# Antibody Fv designs against a DUF721 domain-containing protein

Target, a DUF721 domain-containing protein: MLDGLLESVIAELGAGQKLAECRARMVWEEAVGPALAQHARPLRVRRGQLEIAVPSAVWRTQLSFMQQDIIARINQLLGSEVVKGLRLLNQTESEDV

Starting Fv, numbered sequentially along each chain: VH: QVQLVQSGGEVKKPGASVKVSCKASGYTPDISLSSWVRQAPGQGLEWMGWILVGHDFTNYEQKFQGRVTMTTDTSTGTAYMELRSLTSDDTAVYYCARSIYYEEPGRYGSTMAVWGQGTTVTVSS VL: DIQLTQSPDSLAVSLGERATINCKSSQSLFHSQNNVNILAWYQQKPGQPPKLLIYWASTRASGVPDRFSGSGSGTDFTLTISSLQAEDVAVYYCQQELQSPWTFGGGTKVDIK

Co-folded model of the target and the binder:
């Protein structure tokens, strides 16, 4: 039966993706530098979208035009194309402590 | 409004480096890009790269990767562009440009609105 | 890379007549998050730096006369000078900032006929 094999493949894909998402958050400061990181904090990755808390509207606008450059730096540090886009949130989003 | 004043023209030999300064005076926004654009004699405009003012975040055009360094000094309001390993093909007027943030309801962005006067760099043997 | 192709390369227009400059992009210049087309038009007179005329494809920069207008979206853009004045003799460039590298069109020289 294919049920057990399919579950194993799904689990393997899910675990690998979660590990890569965790690494994307960890490399943020290296990708953008410590000064920029003070204005933009990574929250989580969902479906290839790195969600970033950016309280300043001016910073959200600026980062939106740097989006592809930031994505390239993150993925270069990761060695794979995990992050496909940035979602810039206009308020500080809660995240698990 | 911000005004940009660049350093004076320079004559260089092949293999040398040049460092052009661009001092901003007047009101400057908290966040802006400082770009460098050059123009060879009789030619069009060529974007070299930008630096996020006050940060170590740069983006250089591929042909200049490894030869160009852009920096800023926020204490003096000055941006710098250094181009190394010069050849005669680098003879040009070098412009600095500063992006200005524009905000309208539902529309946001920045554009190279303020330009320096240009710095002529001549590379000859 | 996004290539910008301007046409014509040069244009001679009588005083008071309409001048039309086209810019075609190899890719759409629409930025969906900010809902703008990231295309600018610059005017450059001999011995001077470029001067911003139009940003977001159609928004006139401060201090730019009403005779300058920009139109278009996506890949096809137009700069129109509705009534050419003597001081409008210049080279005009379109430019995109949607993605790096930022690129300029080849320029269009406008002269008085």
């Amino acid at each position: 039966m294919l049920d057990g094999l399919l579950e194993s493949v799904i689990a393997e894909l899910g675990a690998g993706q979660k590990l890569a998402e965790c690494r994307a958050r960890m490399v943020w400061e290296e990708a953008v530098g410590p000064a920029l990181a003070q204005h933009a904090r990574p929250l989580r990755v969902r479906r290839g979208q790195l969600e970033i808390a950016v309280p300043s509207a001016v910073w959200r606008t600026q980062l939106s035009f740097m989006q592809q450059d930031i994505i390239a730096r993150i993925n270069q540090l990761l060695g794979s194309e995990v992050v496909k886009g940035l979602r810039l949130l206009n308020q500080t989003e809660s995240e698990d402590v | 409004q911000v005004q940009l004043v660049q350093s004076g023209g320079e004559v260089k030999k092949p293999g040398a480096s040049v460092k052009v300064s661009c001092k901003a005076s007047g009101y400057t926004p908290d966040i802006s890009l400082s770009s460098w654009v050059r123009q060879a004699p009789g030619q069009g405009l060529e974007w070299m790269g930008w630096i996020l003012v006050g940060h170590d975040f740069t983006n250089y055009e591929q042909k200049f990767q490894g030869r160009v360094t852009m920096t800023t000094d926020t204490s003096t309001g000055t941006a710098y562009m250094e181009l190394r390993s010069l050849t005669s093909d680098d003879t040009a007027v070098y412009y600095c440009a500063r992006s200005i943030y524009y905000e309208e309801p539902g529309r946001y962005g920045s554009t190279m609105a303020v330009w320096g006067q240009g710095t002529t760099v001549t590379v000859s043997s | 890379d996004i290539q910008l192709t301007q046409s014509p390369d040069s244009l001679a227009v009588s005083l008071g007549e309409r001048a039309t400059i086209n810019c075609k992009s190899s890719q759409s210049l629409f930025h969906s998050q900010n809902n703008v087309n990231i295309l600018a038009w610059y005017q450059q007179k001999p011995g001077q730096p470029p001067k911003l005329l139009i940003y977001w494809a159609s928004t006139r920069a401060s201090g730019v006369p009403d005779r300058f207008s920009g139109s278009g979206s996506g890949t096809d853009f137009t700069l129109t000078i509705s009534s050419l004045q003597a001081e409008d003799v210049a080279v005009y460039y379109c430019q995109q900032e949607l993605q790096s590298p930022w690129t300029f069109g080849g320029g269009t020289k406008v002269d008085i006929k």

All structures and effects described here were computed, and none was measured by experiment.

## The light-chain loops and CDR-H2

Under the VL S100T variant, in CDR-L3, interaction with the target was predicted to be essentially unaffected. The serine had only grazed target D69, whereas threonine formed a hydrogen bond with it. Elsewhere, VH Y101 lost its hydrogen bond to target T61, so the two changes may have cancelled. The starting Fv remained the parent sequence.

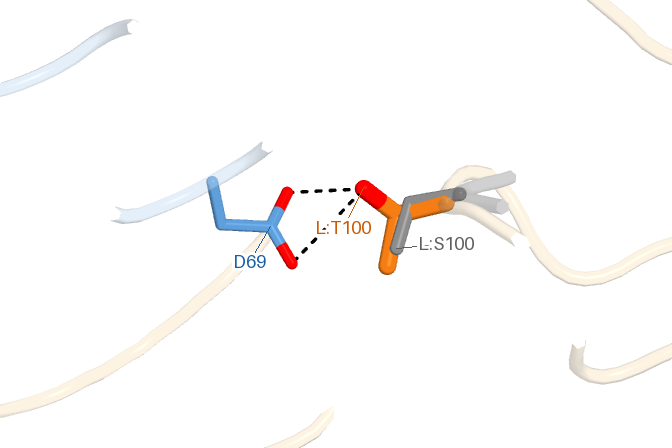
VL S100T beside target D69, with the old side chain in gray, the new one in orange and target residues in blue. Each close-up shows one of several predicted models, with close polar atoms joined by dashes; the discussion ignores those that don't recur across predictions.

Per the model, binding after VH H55Y, in CDR-H2, moved upward. Histidine had rested against target A35 and W59. Tyrosine kept these contacts, reached L36 and H39, and formed a hydrogen bond with H39, while VH N59 came to lie against target D69. The longer aromatic side chain probably suited a largely nonpolar patch with a polar partner at its edge. This design became the parent sequence.

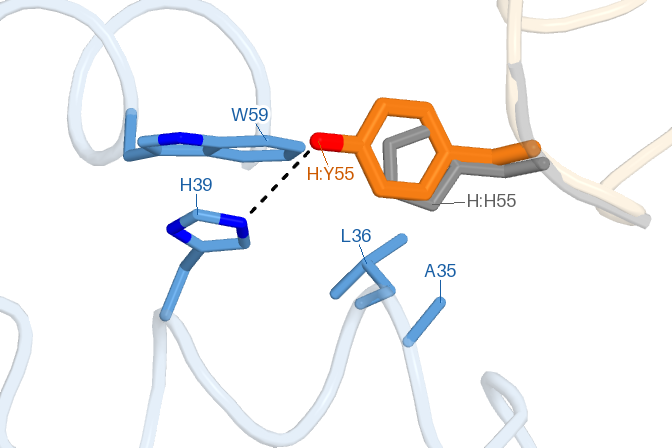
VH H55Y with target A35, L36, H39 and W59.

VL N34H/S100T was predicted to be beneficial for binding. In the parent sequence, VL N34 of CDR-L1 had no persistent contact; histidine lay against target T61 and F65 and formed a hydrogen bond with S64, as an aromatic ring with polar nitrogens can. VL S100 had brushed target Q68 and D69, but threonine made no lasting contact. The new contacts belonged to the histidine, although it was not tested alone. Both mutations were carried forward.

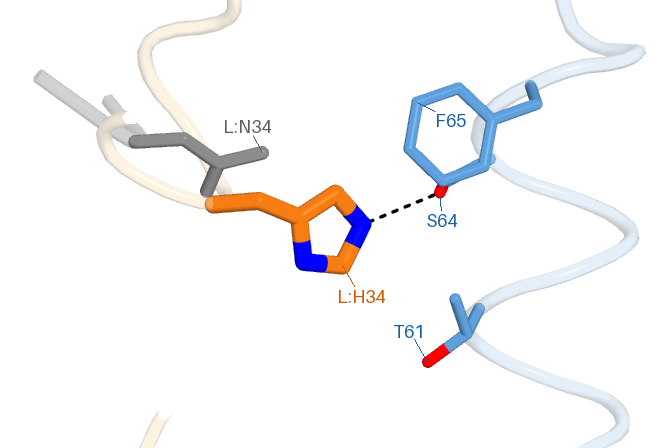
VL N34H with target T61, S64 and F65.

Under VL I38K, in CDR-L1, the predicted interaction was strongly disfavoured. Isoleucine had leaned on target F65, and with lysine the complex could not be modelled reliably. A charged group was plausibly a poor replacement for a hydrophobic one beside this ring. The parent sequence was retained.

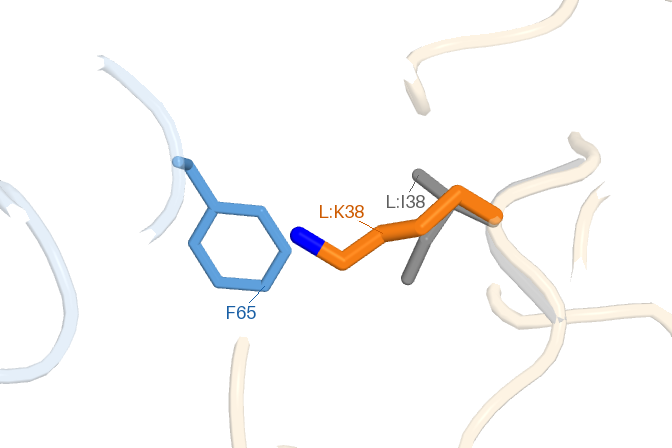
VL I38K laid onto the earlier design's pose, with target F65.

Modelled binding after VH L52I, in CDR-H2, moved neither up nor down appreciably. Leucine had touched target W59 and Q62, whereas isoleucine touched M66 instead. Moving the branch point apparently exchanged one set of contacts for another of similar worth, and leucine was kept.

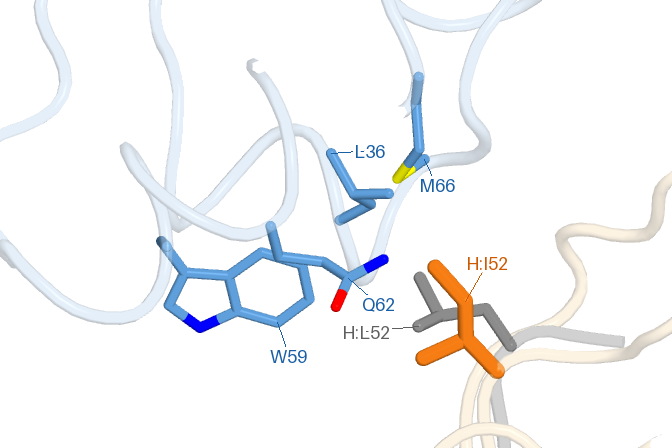
VH L52I with target L36, W59, Q62 and M66.

## The CDR-H2 aromatic positions and their surroundings

VH Y55R/F57P was predicted to be highly detrimental to binding. VH Y55 had covered target A35, L36, H39 and W59, with a hydrogen bond to H39, and VH F57 had sat against V32, M66, I70 and R73. No dependable binding mode emerged for the variant. It removed both rings, placed a charge at a mostly nonpolar patch and constrained the loop with proline, any of which could have contributed. Neither mutation was kept.

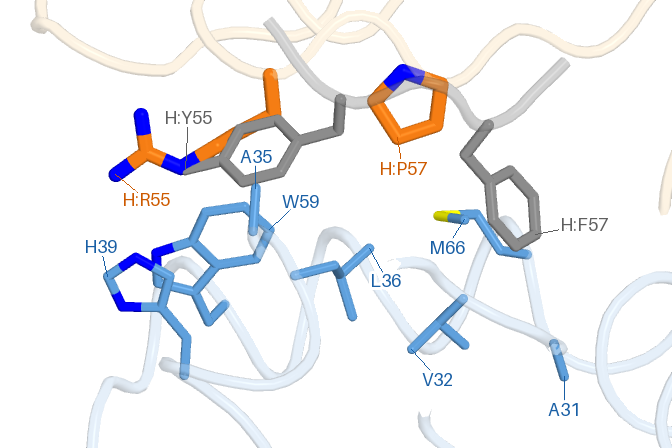
VH Y55R/F57P with target A31, V32, A35, L36, H39, W59 and M66.

Under VH L52Q/F57L, interaction with the target was again computed to be strongly disfavoured, and the placement of the Fv became uncertain. Polar glutamine replaced the leucine next to target W59 and Q62, while a smaller aliphatic group replaced the ring next to V32, M66 and I70. Weaker hydrophobic packing was a plausible cause, but it could not be assigned to either position. The parent sequence stood.

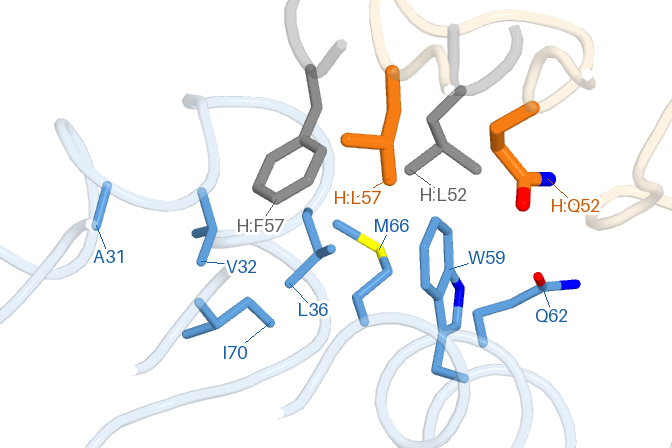
VH L52Q/F57L with target A31, V32, L36, W59, Q62, M66 and I70.

Per the model, binding fell sharply after VH F57D combined with VL I38S, and no trustworthy complex was obtained. Aspartate brought a negative charge to a site where phenylalanine had met mostly hydrophobic target residues, near acidic D69. Serine removed most of the side chain that had touched target F65. Both substitutions looked chemically ill suited, and the pair was discarded.

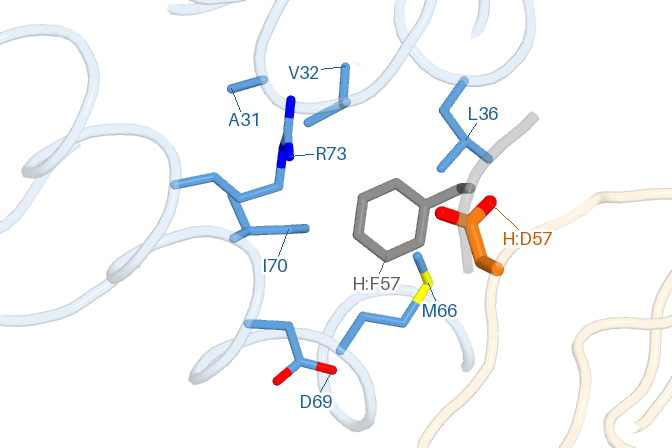
VH F57D with target A31, V32, L36, M66, D69, I70 and R73.

VH F57M with VL Q99E was likewise predicted to be very detrimental, leaving the binding mode unresolved. Methionine preserved hydrophobicity at VH 57 but lacked the flat ring. In CDR-L3, VL Q99 had contacted target Q68, and glutamate might have been repelled by the neighbouring target D69. The separate effects were unknown, and the parent sequence was unchanged.

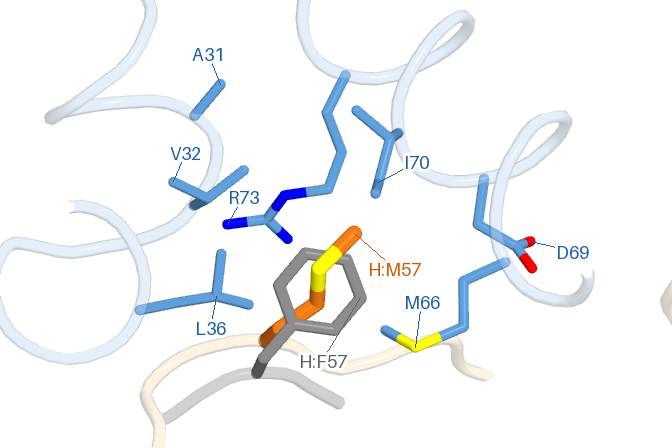
VH F57M with target A31, V32, L36, M66, D69, I70 and R73.

## Contacts along the target helices

Under VH L33F with VL I38L, the predicted interaction was largely unaffected. VH L33, in CDR-H1, had scarcely reached target Q62, whereas phenylalanine lay against both Q62 and M66. Leucine at VL 38 preserved the contact with target F65, but VL H31 lost its own contact with that ring. The added hydrophobic bulk was apparently accommodated without net gain, and the design was not adopted.

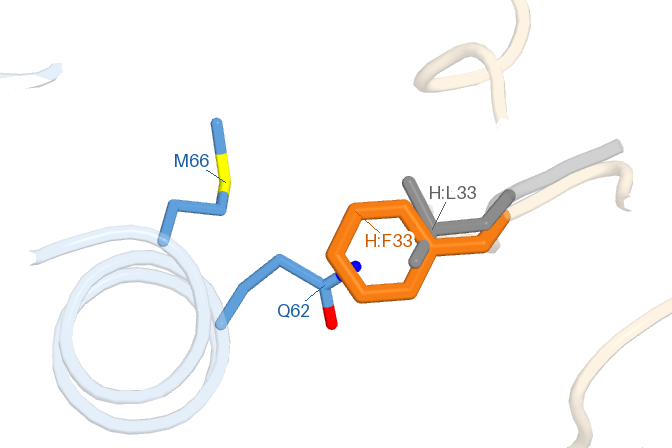
VH L33F with target Q62 and M66.

Modelled binding after VH Y55F/Y101F moved steeply downward. Phenylalanine at VH 55 still touched target A35, L36, H39 and W59, but could not form the hydrogen bond to H39. At VH 101, in CDR-H3, the ring kept target T61 and lost V58, and VL H34 also lost its contact with T61. The result suggested that at least one of the tyrosine hydroxyls mattered, without showing which. Both tyrosines were retained.

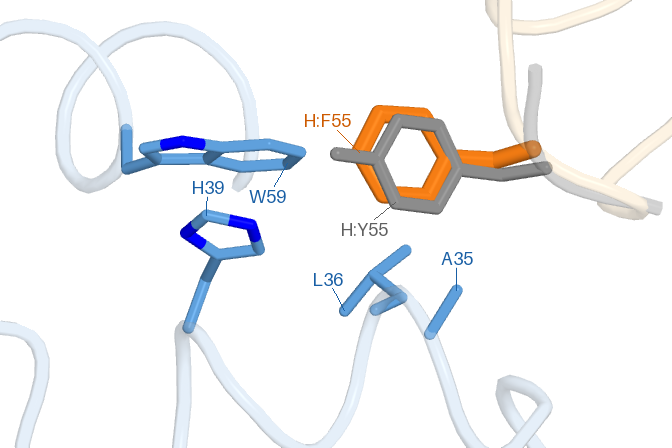
VH Y55F with target A35, L36, H39 and W59.

VH T58R with VL H34P was predicted to be roughly neutral for binding. The hydrogen bond from VH 58, in CDR-H2, to target R73 survived, as expected of a bond made through the backbone. Proline at VL 34 gave up the histidine's contacts with target T61 and F65 and its hydrogen bond to S64. The contacts did not explain why this loss cost so little. The parent sequence was kept.

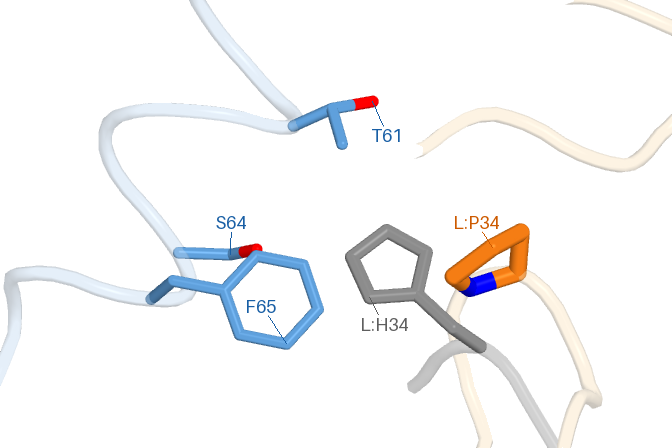
VL H34P with target T61, S64 and F65.

Under VL Q99T, the computed interaction was about the same. Glutamine had rested against target Q68, and the shorter threonine made no persistent contact. That contact therefore seemed dispensable, but the mutation offered no advantage and was not carried forward.

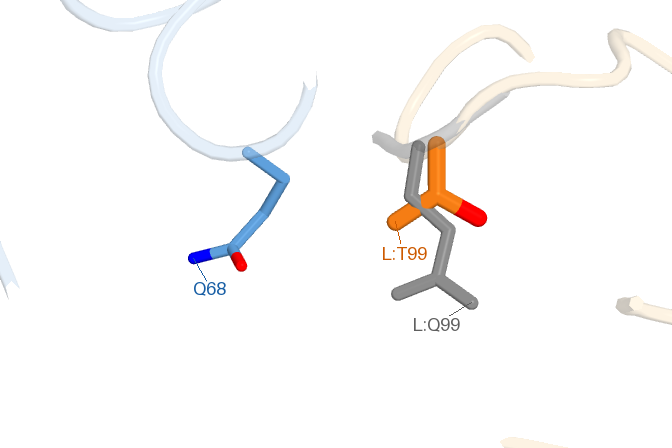
VL Q99T with target Q68.

Per the model, binding after VL H31T/Q99N dropped markedly. Threonine at VL 31, in CDR-L1, lost the histidine's contact with target F65, while asparagine at VL 99 still touched Q68 and added a hydrogen bond to it. The wider interface also shifted. VH L33 and VL W102 reached F65 and VH Y101 reached A57, but VL H34 left F65, VH Y55 lost its packing against H39, and VH T58 lost its backbone bond to R73. These losses presumably outweighed the gains, and both mutations were dropped.

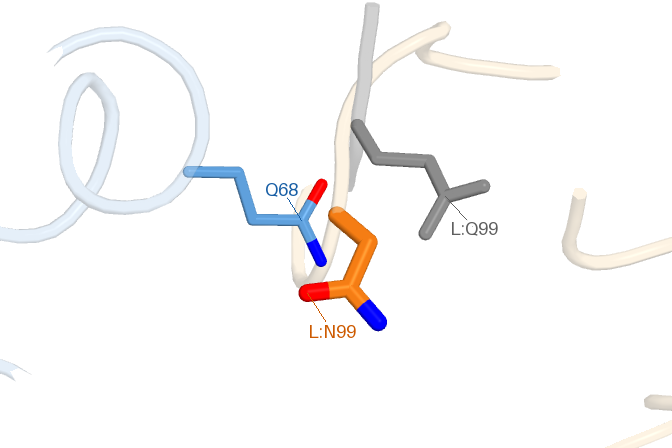
VL Q99N with target Q68.

## The heavy-chain loops and the target surface around F65

VH Y55L was predicted to be strongly detrimental to binding. Leucine touched target A35 and W59, as the original histidine had, but lost L36 and H39, including the hydrogen bond. A new contact between VL H34 and target S64 did not compensate. This single mutation suggested that hydrophobicity alone was insufficient at VH 55, and that the reach and polar tip of tyrosine were useful. Tyrosine was retained.

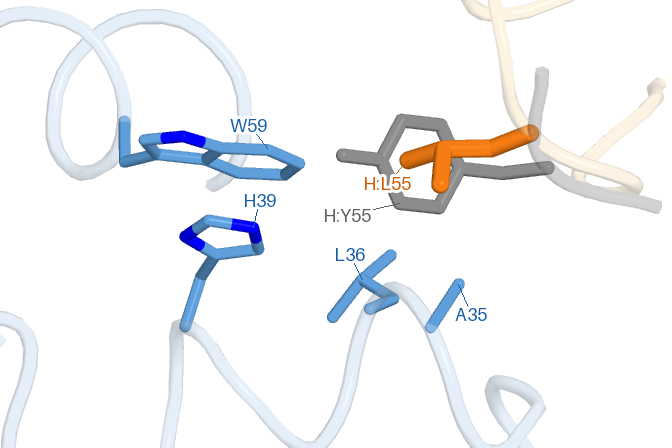
VH Y55L with target A35, L36, H39 and W59.

Under VH F57M with VL I38W, the predicted interaction was nearly unaffected. Methionine kept target V32 and M66 but lost I70 and R73, while tryptophan maintained the contact with F65. VH L33 and VH W50 also reached F65, and VH Y101 reached A57. Meanwhile, VH Y55 lost both its packing and its hydrogen bond with H39, and VH T58 lost its backbone bond to R73. Fuller packing around F65 may have offset these losses. Methionine at VH 57 was thus tolerated with this partner, unlike with VL Q99E, but the parent sequence remained.

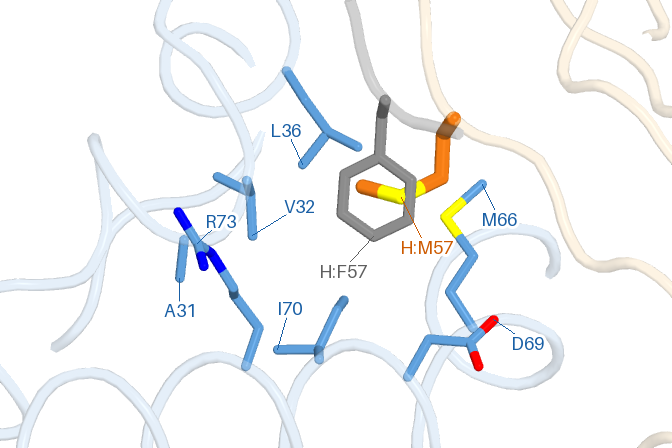
VH F57M with target A31, V32, L36, M66, D69, I70 and R73.

Modelled binding after VH I31F/T58N moved downward. VH I31, in CDR-H1, had touched target V58, W59 and Q62; phenylalanine kept the latter two but exchanged V58 for M66. Asparagine preserved the backbone bond to R73, and VL Q33 and VL Q99 gained hydrogen bonds to target Q67 and Q68, respectively. The ring may have fitted less well than isoleucine, although the contacts did not clearly account for the decline. The design was set aside.

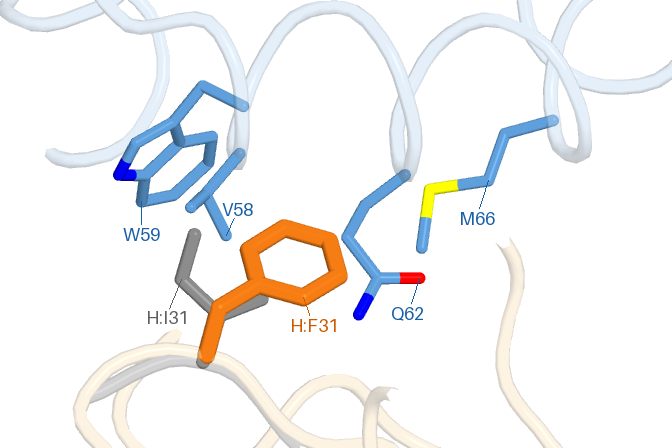
VH I31F with target V58, W59, Q62 and M66.

VH N59V/T111G was predicted to be highly beneficial for binding. In CDR-H2, valine replaced the asparagine's hydrogen bond to target D69 with a packing contact. In CDR-H3, neither threonine nor glycine at VH 111 made a lasting contact, yet other residues of the loop did: VH Y101 gained target F65, and VH Y102 gained A57 and V58. VL H34 lost T61, and VL I38 lost F65. Glycine may have allowed the loop to settle its tyrosines against the helix, but neither mutation was tested alone. Both were carried forward.

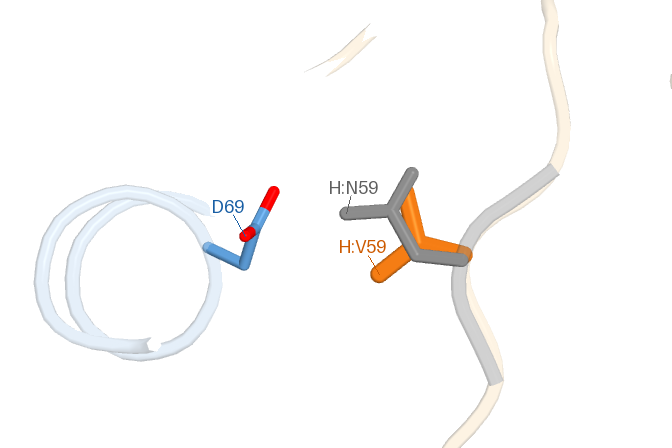
VH N59V with target D69.

## The complex and the preferences of the target

This last design was the best overall, with a confidently modelled interface and far better predicted binding than the starting Fv. It carried VH H55Y/N59V/T111G and VL N34H/S100T.

Final sequence: VH: QVQLVQSGGEVKKPGASVKVSCKASGYTPDISLSSWVRQAPGQGLEWMGWILVGYDFTVYEQKFQGRVTMTTDTSTGTAYMELRSLTSDDTAVYYCARSIYYEEPGRYGSGMAVWGQGTTVTVSS VL: DIQLTQSPDSLAVSLGERATINCKSSQSLFHSQHNVNILAWYQQKPGQPPKLLIYWASTRASGVPDRFSGSGSGTDFTLTISSLQAEDVAVYYCQQELQTPWTFGGGTKVDIK

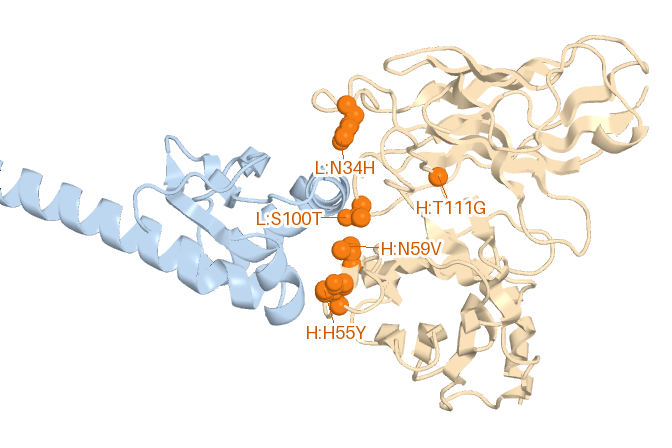
The whole final complex, with the target in pale blue, the binder in pale orange and side chains that differ from the start as orange spheres.

The predictions favoured aromatic and aliphatic side chains spread over the target's helical surface. The clearest preference was for tyrosine at VH 55, spanning target A35, L36 and W59 and forming a hydrogen bond with H39. Phenylalanine was the safest choice at VH 57, against target V32, M66, D69, I70 and R73. VH I31, VH W50 and VH L52 together supplied nonpolar cover for target V58, W59, Q62 and M66, and isoleucine served about equally well at VH 52. Valine at VH 59 and glycine at VH 111 were favoured as a pair, with VH Y101 against target F65 and VH Y102 against A57, V58 and T61.

In the final model, VL H31 and VL H34 flanked target F65 and formed hydrogen bonds with S64, while VL Q33 and VL T100 bonded to Q67 and D69. VH 58 bound target R73 through its backbone, whichever side chain was tried. VL 38 appeared to need a hydrophobic residue.

The predictions argued against lysine at VL 38, leucine at VH 55, and removing both tyrosine hydroxyls at VH 55 and VH 101. Proline, aspartate or leucine at VH 57 and threonine at VL 31 also accompanied large predicted losses, although only in combination with other mutations. Extra hydrogen bonds to target Q67, Q68 or D69 did not in themselves ensure better predicted binding.